# Side-chain swaps in a minibinder against a bacterial lipoyl-binding domain

The starting design is a 76-residue minibinder that lays one strand and one helix against its target, a bacterial lipoyl-binding domain-containing protein. All structures and binding outcomes described here are computed, not measured.

Target sequence: MAEIINMPRLSDTMEEGTLAKWFKKVGDSVKEGEILAEIETDKATMEFESFHDGVLLHIGIDEGSTAPVDSIIAVIGSKGEDISSIIKVVV

Starting design: GWTVTADFERDGTATATIRDENGRERARIRLLEPVPHPSHERFEIKLGAFRSNQEILRSGFDAMVRMAEELARRNQ

The two are predicted to dock like this:
Amino acid sequence: MAEIINMPRLSDTMEEGTLAKWFKKVGDSVKEGEILAEIETDKATMEFESFHDGVLLHIGIDEGSTAPVDSIIAVIGSKGEDISSIIKVVV
Amino acid sequence: GWTVTADFERDGTATATIRDENGRERARIRLLEPVPHPSHERFEIKLGAFRSNQEILRSGFDAMVRMAEELARRNQ
Repeated sequence: MAEIINMPRLSDTMEEGTLAKWFKKVGDSVKEGEILAEIETDKATMEFESFHDGVLLHIGIDEGSTAPVDSIIAVIGSKGEDISSIIKVVV
Repeated sequence: GWTVTADFERDGTATATIRDENGRERARIRLLEPVPHPSHERFEIKLGAFRSNQEILRSGFDAMVRMAEELARRNQ
């Protein structure tokens, strides 16, 4: 089952956040407890880890870039899993 | 369930560690706006189960903000 990671809304006024650092690349195995990324906002910085073991299948924003809250920033799942329905949002 | 341990330091630094049901650290948050107070304060807050990193981060941040607001009221 694919795990979808969205840009969190940390406050009512937050419209976007910055991906400060990626610690993994598309194709990398991730283990439960490994840090995936660091996000910066005007209120806080935060590091988060994967819930599950899996493979980083998709990165939705590049390191150093800013994205709106609720944007997909990563998808983690099984090696070779088809996630086109998850990431095929822009038409 | 999941827990948040929030630490408010005398220099204004506020950090939180989110741990899962087995006590494993799963996220860490640091506020950018200082929350000064006379001594180190630590809060532990129990959370429900989570289904996504977004829920984890939001819940941890909400918990930190509530505690920061309480400390600000005490420092009035």

The binder's third strand and the loop after it run antiparallel to a target strand, with R26, R28, R30 and L32 forming backbone hydrogen bonds to target E49, E47, T45 and K43, respectively. Between these bonds, binder A27 and I29 rest on target F48 and M46.

From the binder's helix, Q54, L57, R58 and F61 cover the target's N6 to L10 stretch. Target F51 sits among binder W2, R26, F50, N53 and I56, and R26 also forms salt bridges with target E32 and E49. Every swap below is made in the binder.

## R24F/R30V

Introduced into the starting design, R24F/R30V is a large setback for predicted binding. Binder R24 lies in a loop and only grazes target E32, while R30 pairs with target T45 through its backbone. The mutant cannot be placed reliably on the target. Valine could in principle keep the backbone bond, so the contacts do not explain the loss. Neither swap is kept.

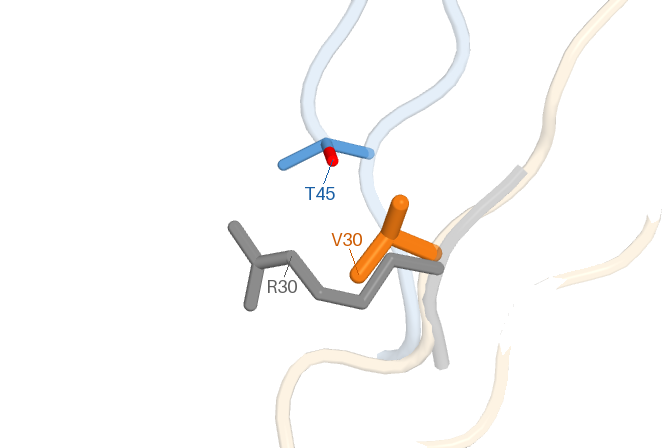
R30V beside target T45, with the old side chain in gray, the new one in orange and the target in blue. The close-ups each come from a single predicted structure, whose polar contacts are dashed; only those that persist from model to model count as bonds in the text.

## R24E/Q54F

R24E/Q54F is predicted to weaken binding relative to the starting design, which stays in place. On the helix, binder Q54 touches target N6 and P8 and hydrogen-bonds to target D70 and the M7 backbone. A phenylalanine side chain cannot make those bonds, and glutamate at binder position 24 brings a like charge toward target E32. Either could contribute, though the mutant has no dependable pose to show it.

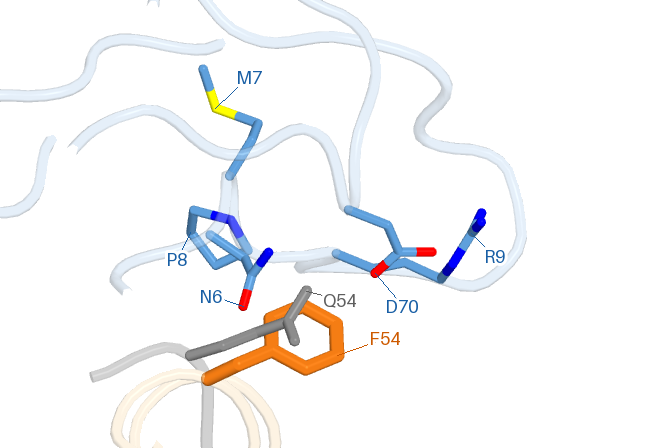
Q54F with target N6 to R9 and D70.

## R24N/N53Y

With the starting design as the baseline, R24N/N53Y lowers predicted affinity and is set aside. Binder N53 sits on the helix against target F51, and R24 is at the rim of the interface. The mutant's placement is uncertain. Tyrosine may be too bulky for the crowded space around target F51, but its effect cannot be separated from that of R24N.

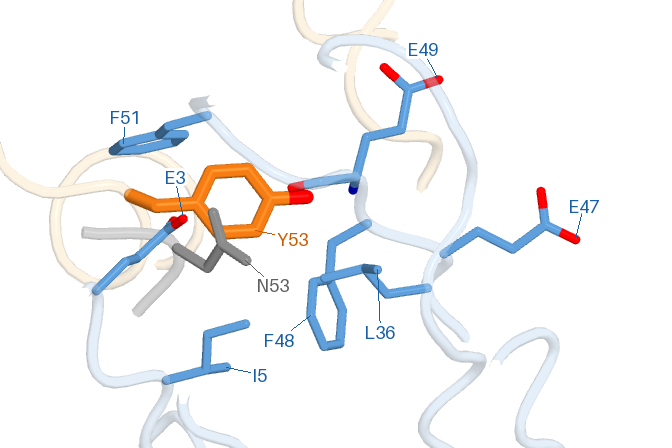
N53Y laid onto the earlier design's pose, near target E3, I5, F48 and F51.

## R28K/R58A

The binder with R28K/R58A roughly matches the starting design in computed binding. Originally, binder R28 pairs with the backbone of target E47, and R58 on the helix lies against target R9 and L10. The mutant adopts a different pose, in which neither K28 nor A58 keeps a steady contact. The tie therefore says little about what the arginines contribute in the original pose, and the starting design is retained.

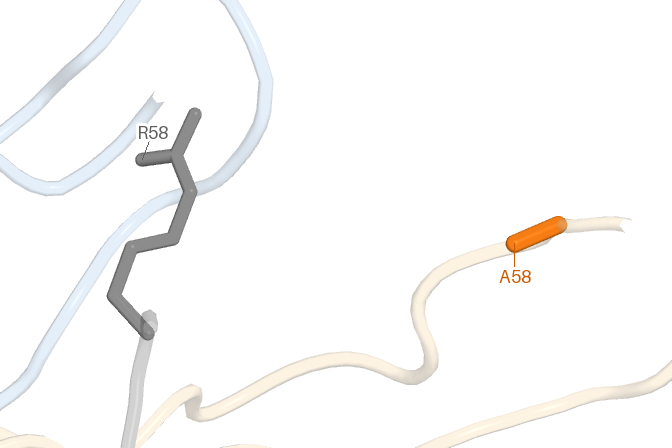
R58A with the old binder laid onto the new pose and no target residue near enough to draw.

## R51K/N53A

R51K/N53A has an essentially neutral influence on predicted binding and is not carried forward. Binder loop position 51 makes no lasting contact as either arginine or lysine. Binder A53 still touches target F51, as N53 does, which suggests that a small side chain suffices there. Elsewhere, binder F61 loses its contact with target K43 at no evident net cost.

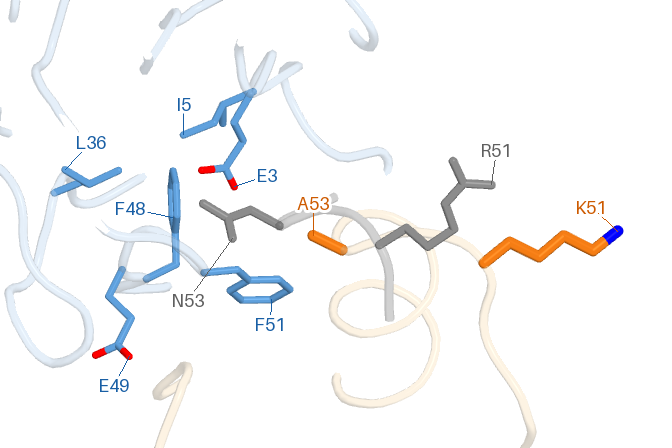
N53A and R51K, shown with target residues including E3, F48 and F51.

## L32M/F61K

Made in the starting design, L32M/F61K is a setback for modelled binding and is dropped. Binder L32, in the loop after the pairing strand, covers target D42, K43 and A44, while F61 reaches from the helix to target L10, K43 and A44. No reliable pose emerges for the mutant. Lysine is plausibly a poor replacement for a ring lying on nonpolar groups beside target K43, though L32M may share the blame.

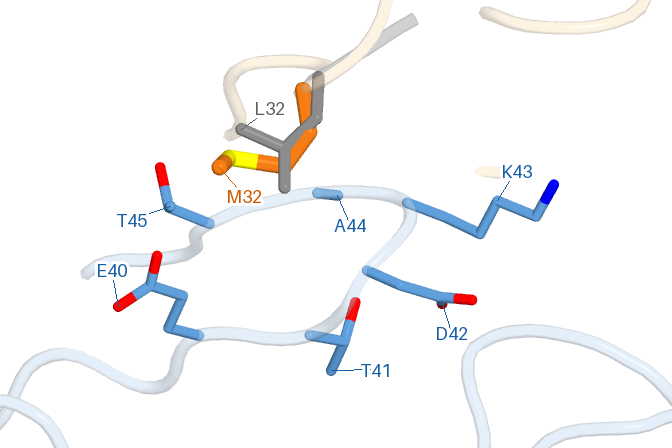
L32M beside the target segment from E40 to T45.

## L57F/R58I

The predicted effect of L57F/R58I is to weaken binding greatly, so the starting design stands. These binder positions are neighbors on the helix, where L57 rests on target P8 and M46, and R58 on target R9 and L10. The swaps enlarge one side chain and make the other branched and uncharged. Without a trustworthy pose for the mutant, the loss cannot be traced to either.

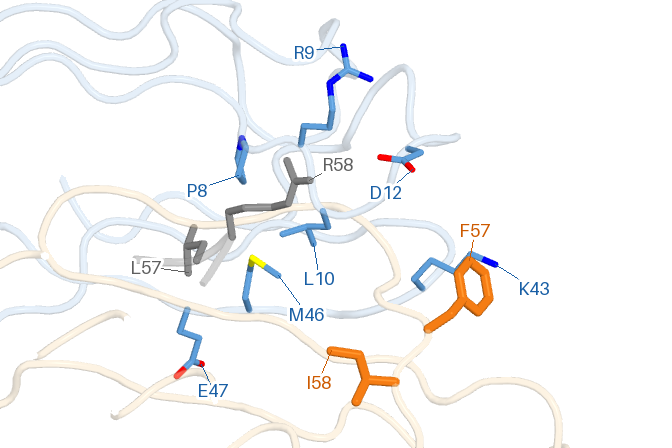
L57F and R58I laid onto the earlier design's pose, near target P8, R9, L10, D12 and M46.

## A27D/E33S

Relative to the starting design, A27D/E33S sharply lowers expected affinity and is discarded. Binder A27 points from the pairing strand toward target F48, whereas loop residue E33 only brushes target K43. The mutant finds no convincing placement. The likelier cause is A27D, which would put a negative charge against an aromatic ring flanked by target E47 and E49, but that swap is not tested alone.

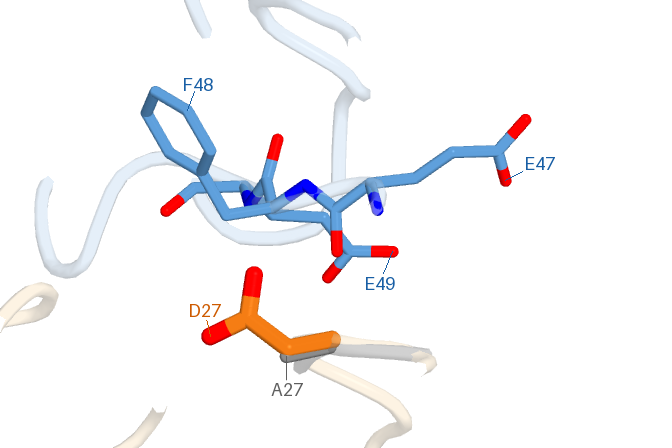
A27D laid onto the earlier design's pose, opposite target E47, F48 and E49.

## R24I/Q54F

The binder with R24I/Q54F is predicted to underperform the starting design, which remains the best design so far. Again the pose is unresolved. Q54F has now fared poorly alongside two different residues at binder position 24, which hardly engages the target. This suggests, without proving, that glutamine's hydrogen bonds to the target matter at binder position 54.

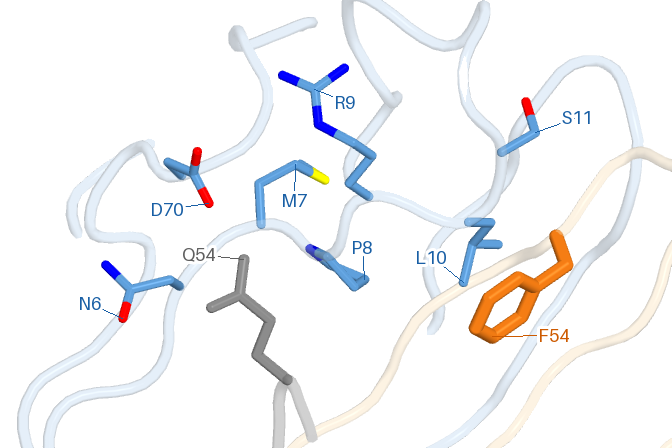
Q54F laid onto the earlier design's pose, with target N6 to S11 and D70.

## R26H/I29F

Within the binder's pairing strand, R26H/I29F strongly favors predicted binding, and this mutant becomes the best design so far. Binder H26 gives up arginine's salt bridges to target E32 and E49 and its hydrogen bond to the target S50 backbone. It still lies against target E32 and F51 and keeps the backbone pairing with E49.

Binder F29 spans target L10 and M46, where isoleucine reaches only M46. The larger ring may fill the nonpolar space between the target's loop and strand more completely, although this mutant cannot divide the credit between its swaps. Elsewhere, binder R24 gains a contact with target G33, and binder F61 loses one with target K43.

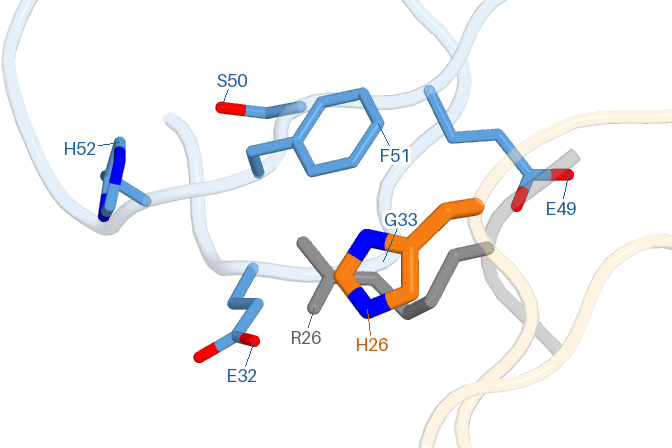
R26H among target E32, G33 and E49 to H52.

## R24I/F61Y

Added to the R26H/I29F design, R24I/F61Y is an improvement for predicted binding, and both swaps are carried forward. Binder R24 has by now formed a salt bridge with target E32; I24 loses that bridge and the contact with target G33 but still touches E32. Binder Y61 covers target L10 and A44 just as phenylalanine does.

The new contacts appear elsewhere. Binder H26 hydrogen-bonds to the target S50 backbone, the binder A27 backbone bonds to target E49, and binder L57 reaches target F51. The gain may thus reflect a small resettling of the interface, which cannot be assigned to either swap.

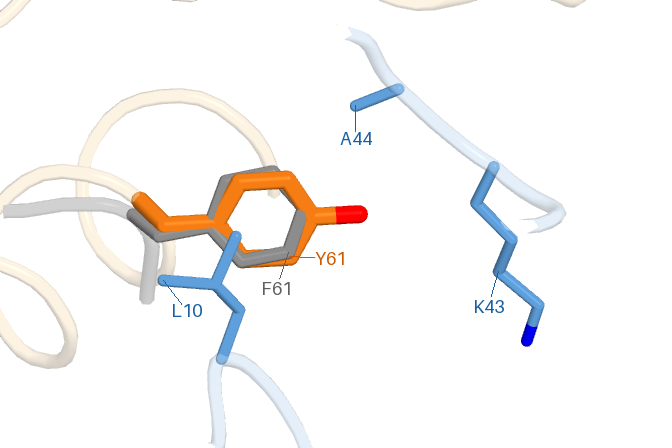
F61Y next to target L10, K43 and A44.

## A27R/N53H

What A27R/N53H does to modelled binding is weaken it severely, and the best design so far is unchanged. Binder R27 forms a salt bridge with target E49 and touches target F51, but the backbone hydrogen bond from position 27 to E49 disappears. Binder H53 stays on target F51 without the bond that N53 now makes to target E3.

Binder W2 and I24 also come away from target F51 and E32, respectively. The larger side chains appear to disturb this end of the interface by more than a new charge pair can repay.

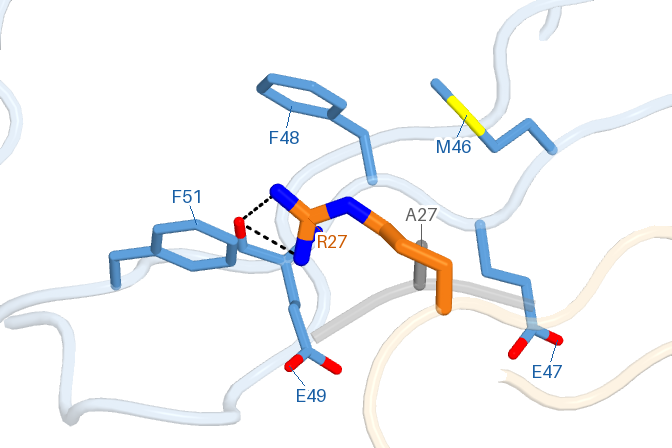
A27R with target M46 to E49 and F51.

## H26R/L32K

With the best design so far as the baseline, H26R/L32K greatly lowers predicted affinity and is rejected. Both new side chains form salt bridges, binder R26 with target E32 and binder K32 with target E40. However, binder position 26 loses its hydrogen bonds to target E49 and S50, including the backbone pairing, and binder A27 loses its bond to E49 too.

Since binder K32 preserves the backbone bond to target K43, the damage seems to lie mainly at the position 26 end of the strand, though neither swap is isolated.

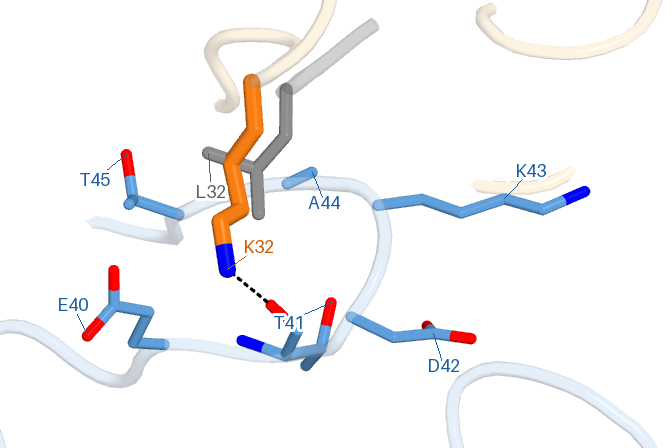
L32K alongside target residues E40 to T45.

## A27R/L32R

The binder with A27R/L32R falls far below the best design so far in computed binding and is not kept. Before the swaps, binder A27 and L32 hold opposite ends of the paired segment, bonding through their backbones to target E49 and K43. Afterward, no pose can be assigned with confidence. Every mutant that replaces A27 with a larger, charged residue does much worse, consistent with limited room there, although each carries a second swap.

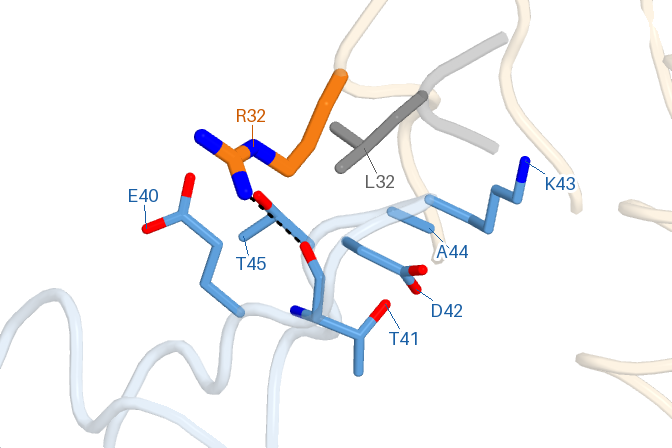
L32R shown with target E40 to T45.

## F29I/N53H

Within the binding region, F29I/N53H disfavors predicted binding, leaving the best design so far in place. Returning binder position 29 to isoleucine keeps the contact with target M46 but loses target L10. Binder H53 retains both the hydrogen bond to target E3 and the contact with target F51, while binder H26 and Q54 lose hydrogen bonds elsewhere. The result supports a role for the ring at position 29, though N53H may also contribute.

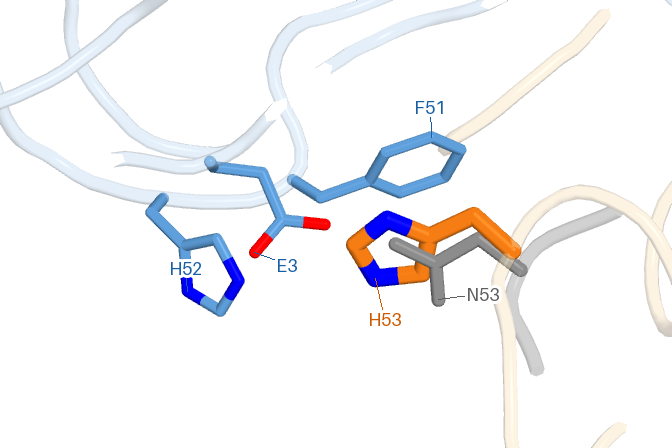
N53H near target E3, F51 and H52.

## L32N/L57F

Introduced into the best design so far, L32N/L57F is about neutral for predicted binding and is not adopted. Binder N32 keeps leucine's contacts with target K43 and A44 and adds hydrogen bonds to the backbone of target T41 and D42. Binder F57 touches target P8, M46, F48 and F51, as leucine does, while binder N53 and Q54 change hydrogen-bond partners.

Phenylalanine can evidently fit at binder position 57. The earlier loss with L57F/R58I may therefore stem from R58I, or from the different sequence around it.

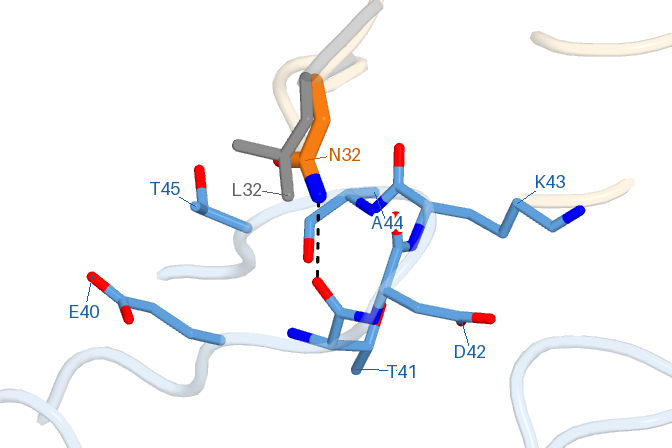
L32N beside target T41, D42, K43 and their neighbors.

## L32A/R58E

L32A/R58E is expected to weaken binding relative to the best design so far, and neither swap is retained. Binder A32 keeps the backbone bond to target K43 but no longer reaches target A44. Before the swap, binder R58 lies on target L10 and S11, bonds to the L10 backbone and forms a salt bridge with target D12.

Binder E58 instead shifts to target P8 and R9 and sits near the like charge of target D70. Both the charge reversal and the reduced packing are plausible causes.

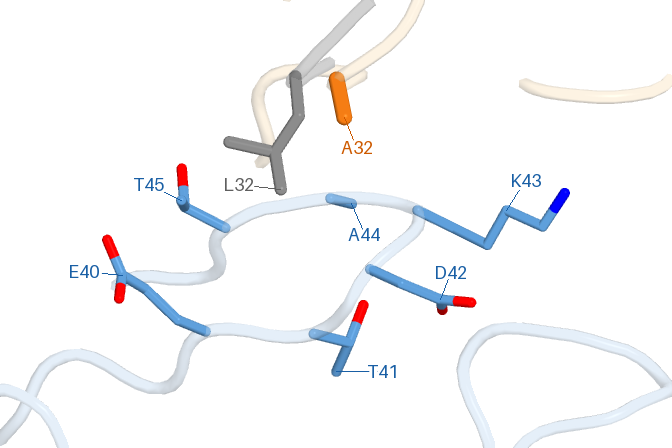
L32A with target K43, A44 and the adjoining residues.

## R24I/R26H/I29F/F61Y

The best design overall combines R26H/I29F with R24I/F61Y. It is predicted to bind far better than the starting design, and its interface is modelled with confidence.

Final design: GWTVTADFERDGTATATIRDENGIEHARFRLLEPVPHPSHERFEIKLGAFRSNQEILRSGYDAMVRMAEELARRNQ

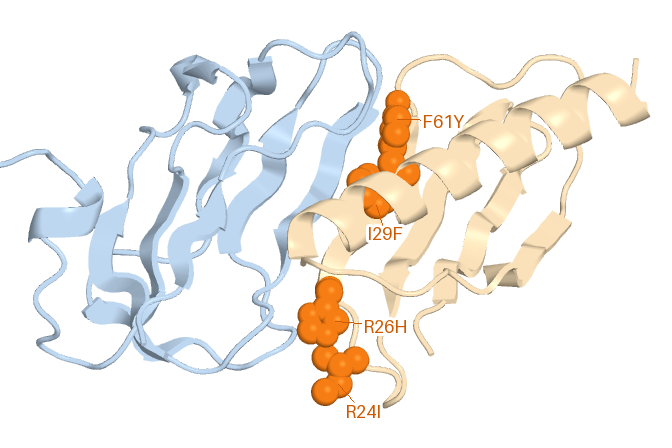
The final complex, with the target in pale blue, the binder in pale orange and the side chains changed by R24I/R26H/I29F/F61Y as orange spheres.

## What the predictions favor against this target

The predictions favor a binder that keeps its backbone paired with target K43 to E49, through binder positions 26, 28, 30 and 32. Along that strand they prefer histidine at 26, against target E32 and F51, together with phenylalanine at 29, bridging target L10 and M46. Binder position 27 appears to need a small residue such as alanine, while position 32 accommodates leucine or asparagine.

On the binder's helix, the favored pattern is a small residue at 53 beside target F51, a hydrogen-bonding glutamine at 54, and leucine or phenylalanine at 57 over target P8 and M46. Arginine at 58 complements target D12, and an aromatic ring at 61 covers target L10 and A44, with tyrosine doing best in company with isoleucine at binder position 24. Because the swaps come in pairs, these single-position preferences remain inferences.

The predictions disfavor mutants with a charged residue at binder position 27 or 32, a ring at 53 or 54, glutamate at 58 or lysine at 61. Although the target surface is acidic, added salt bridges do not rescue predicted binding when strand hydrogen bonds or close packing are lost.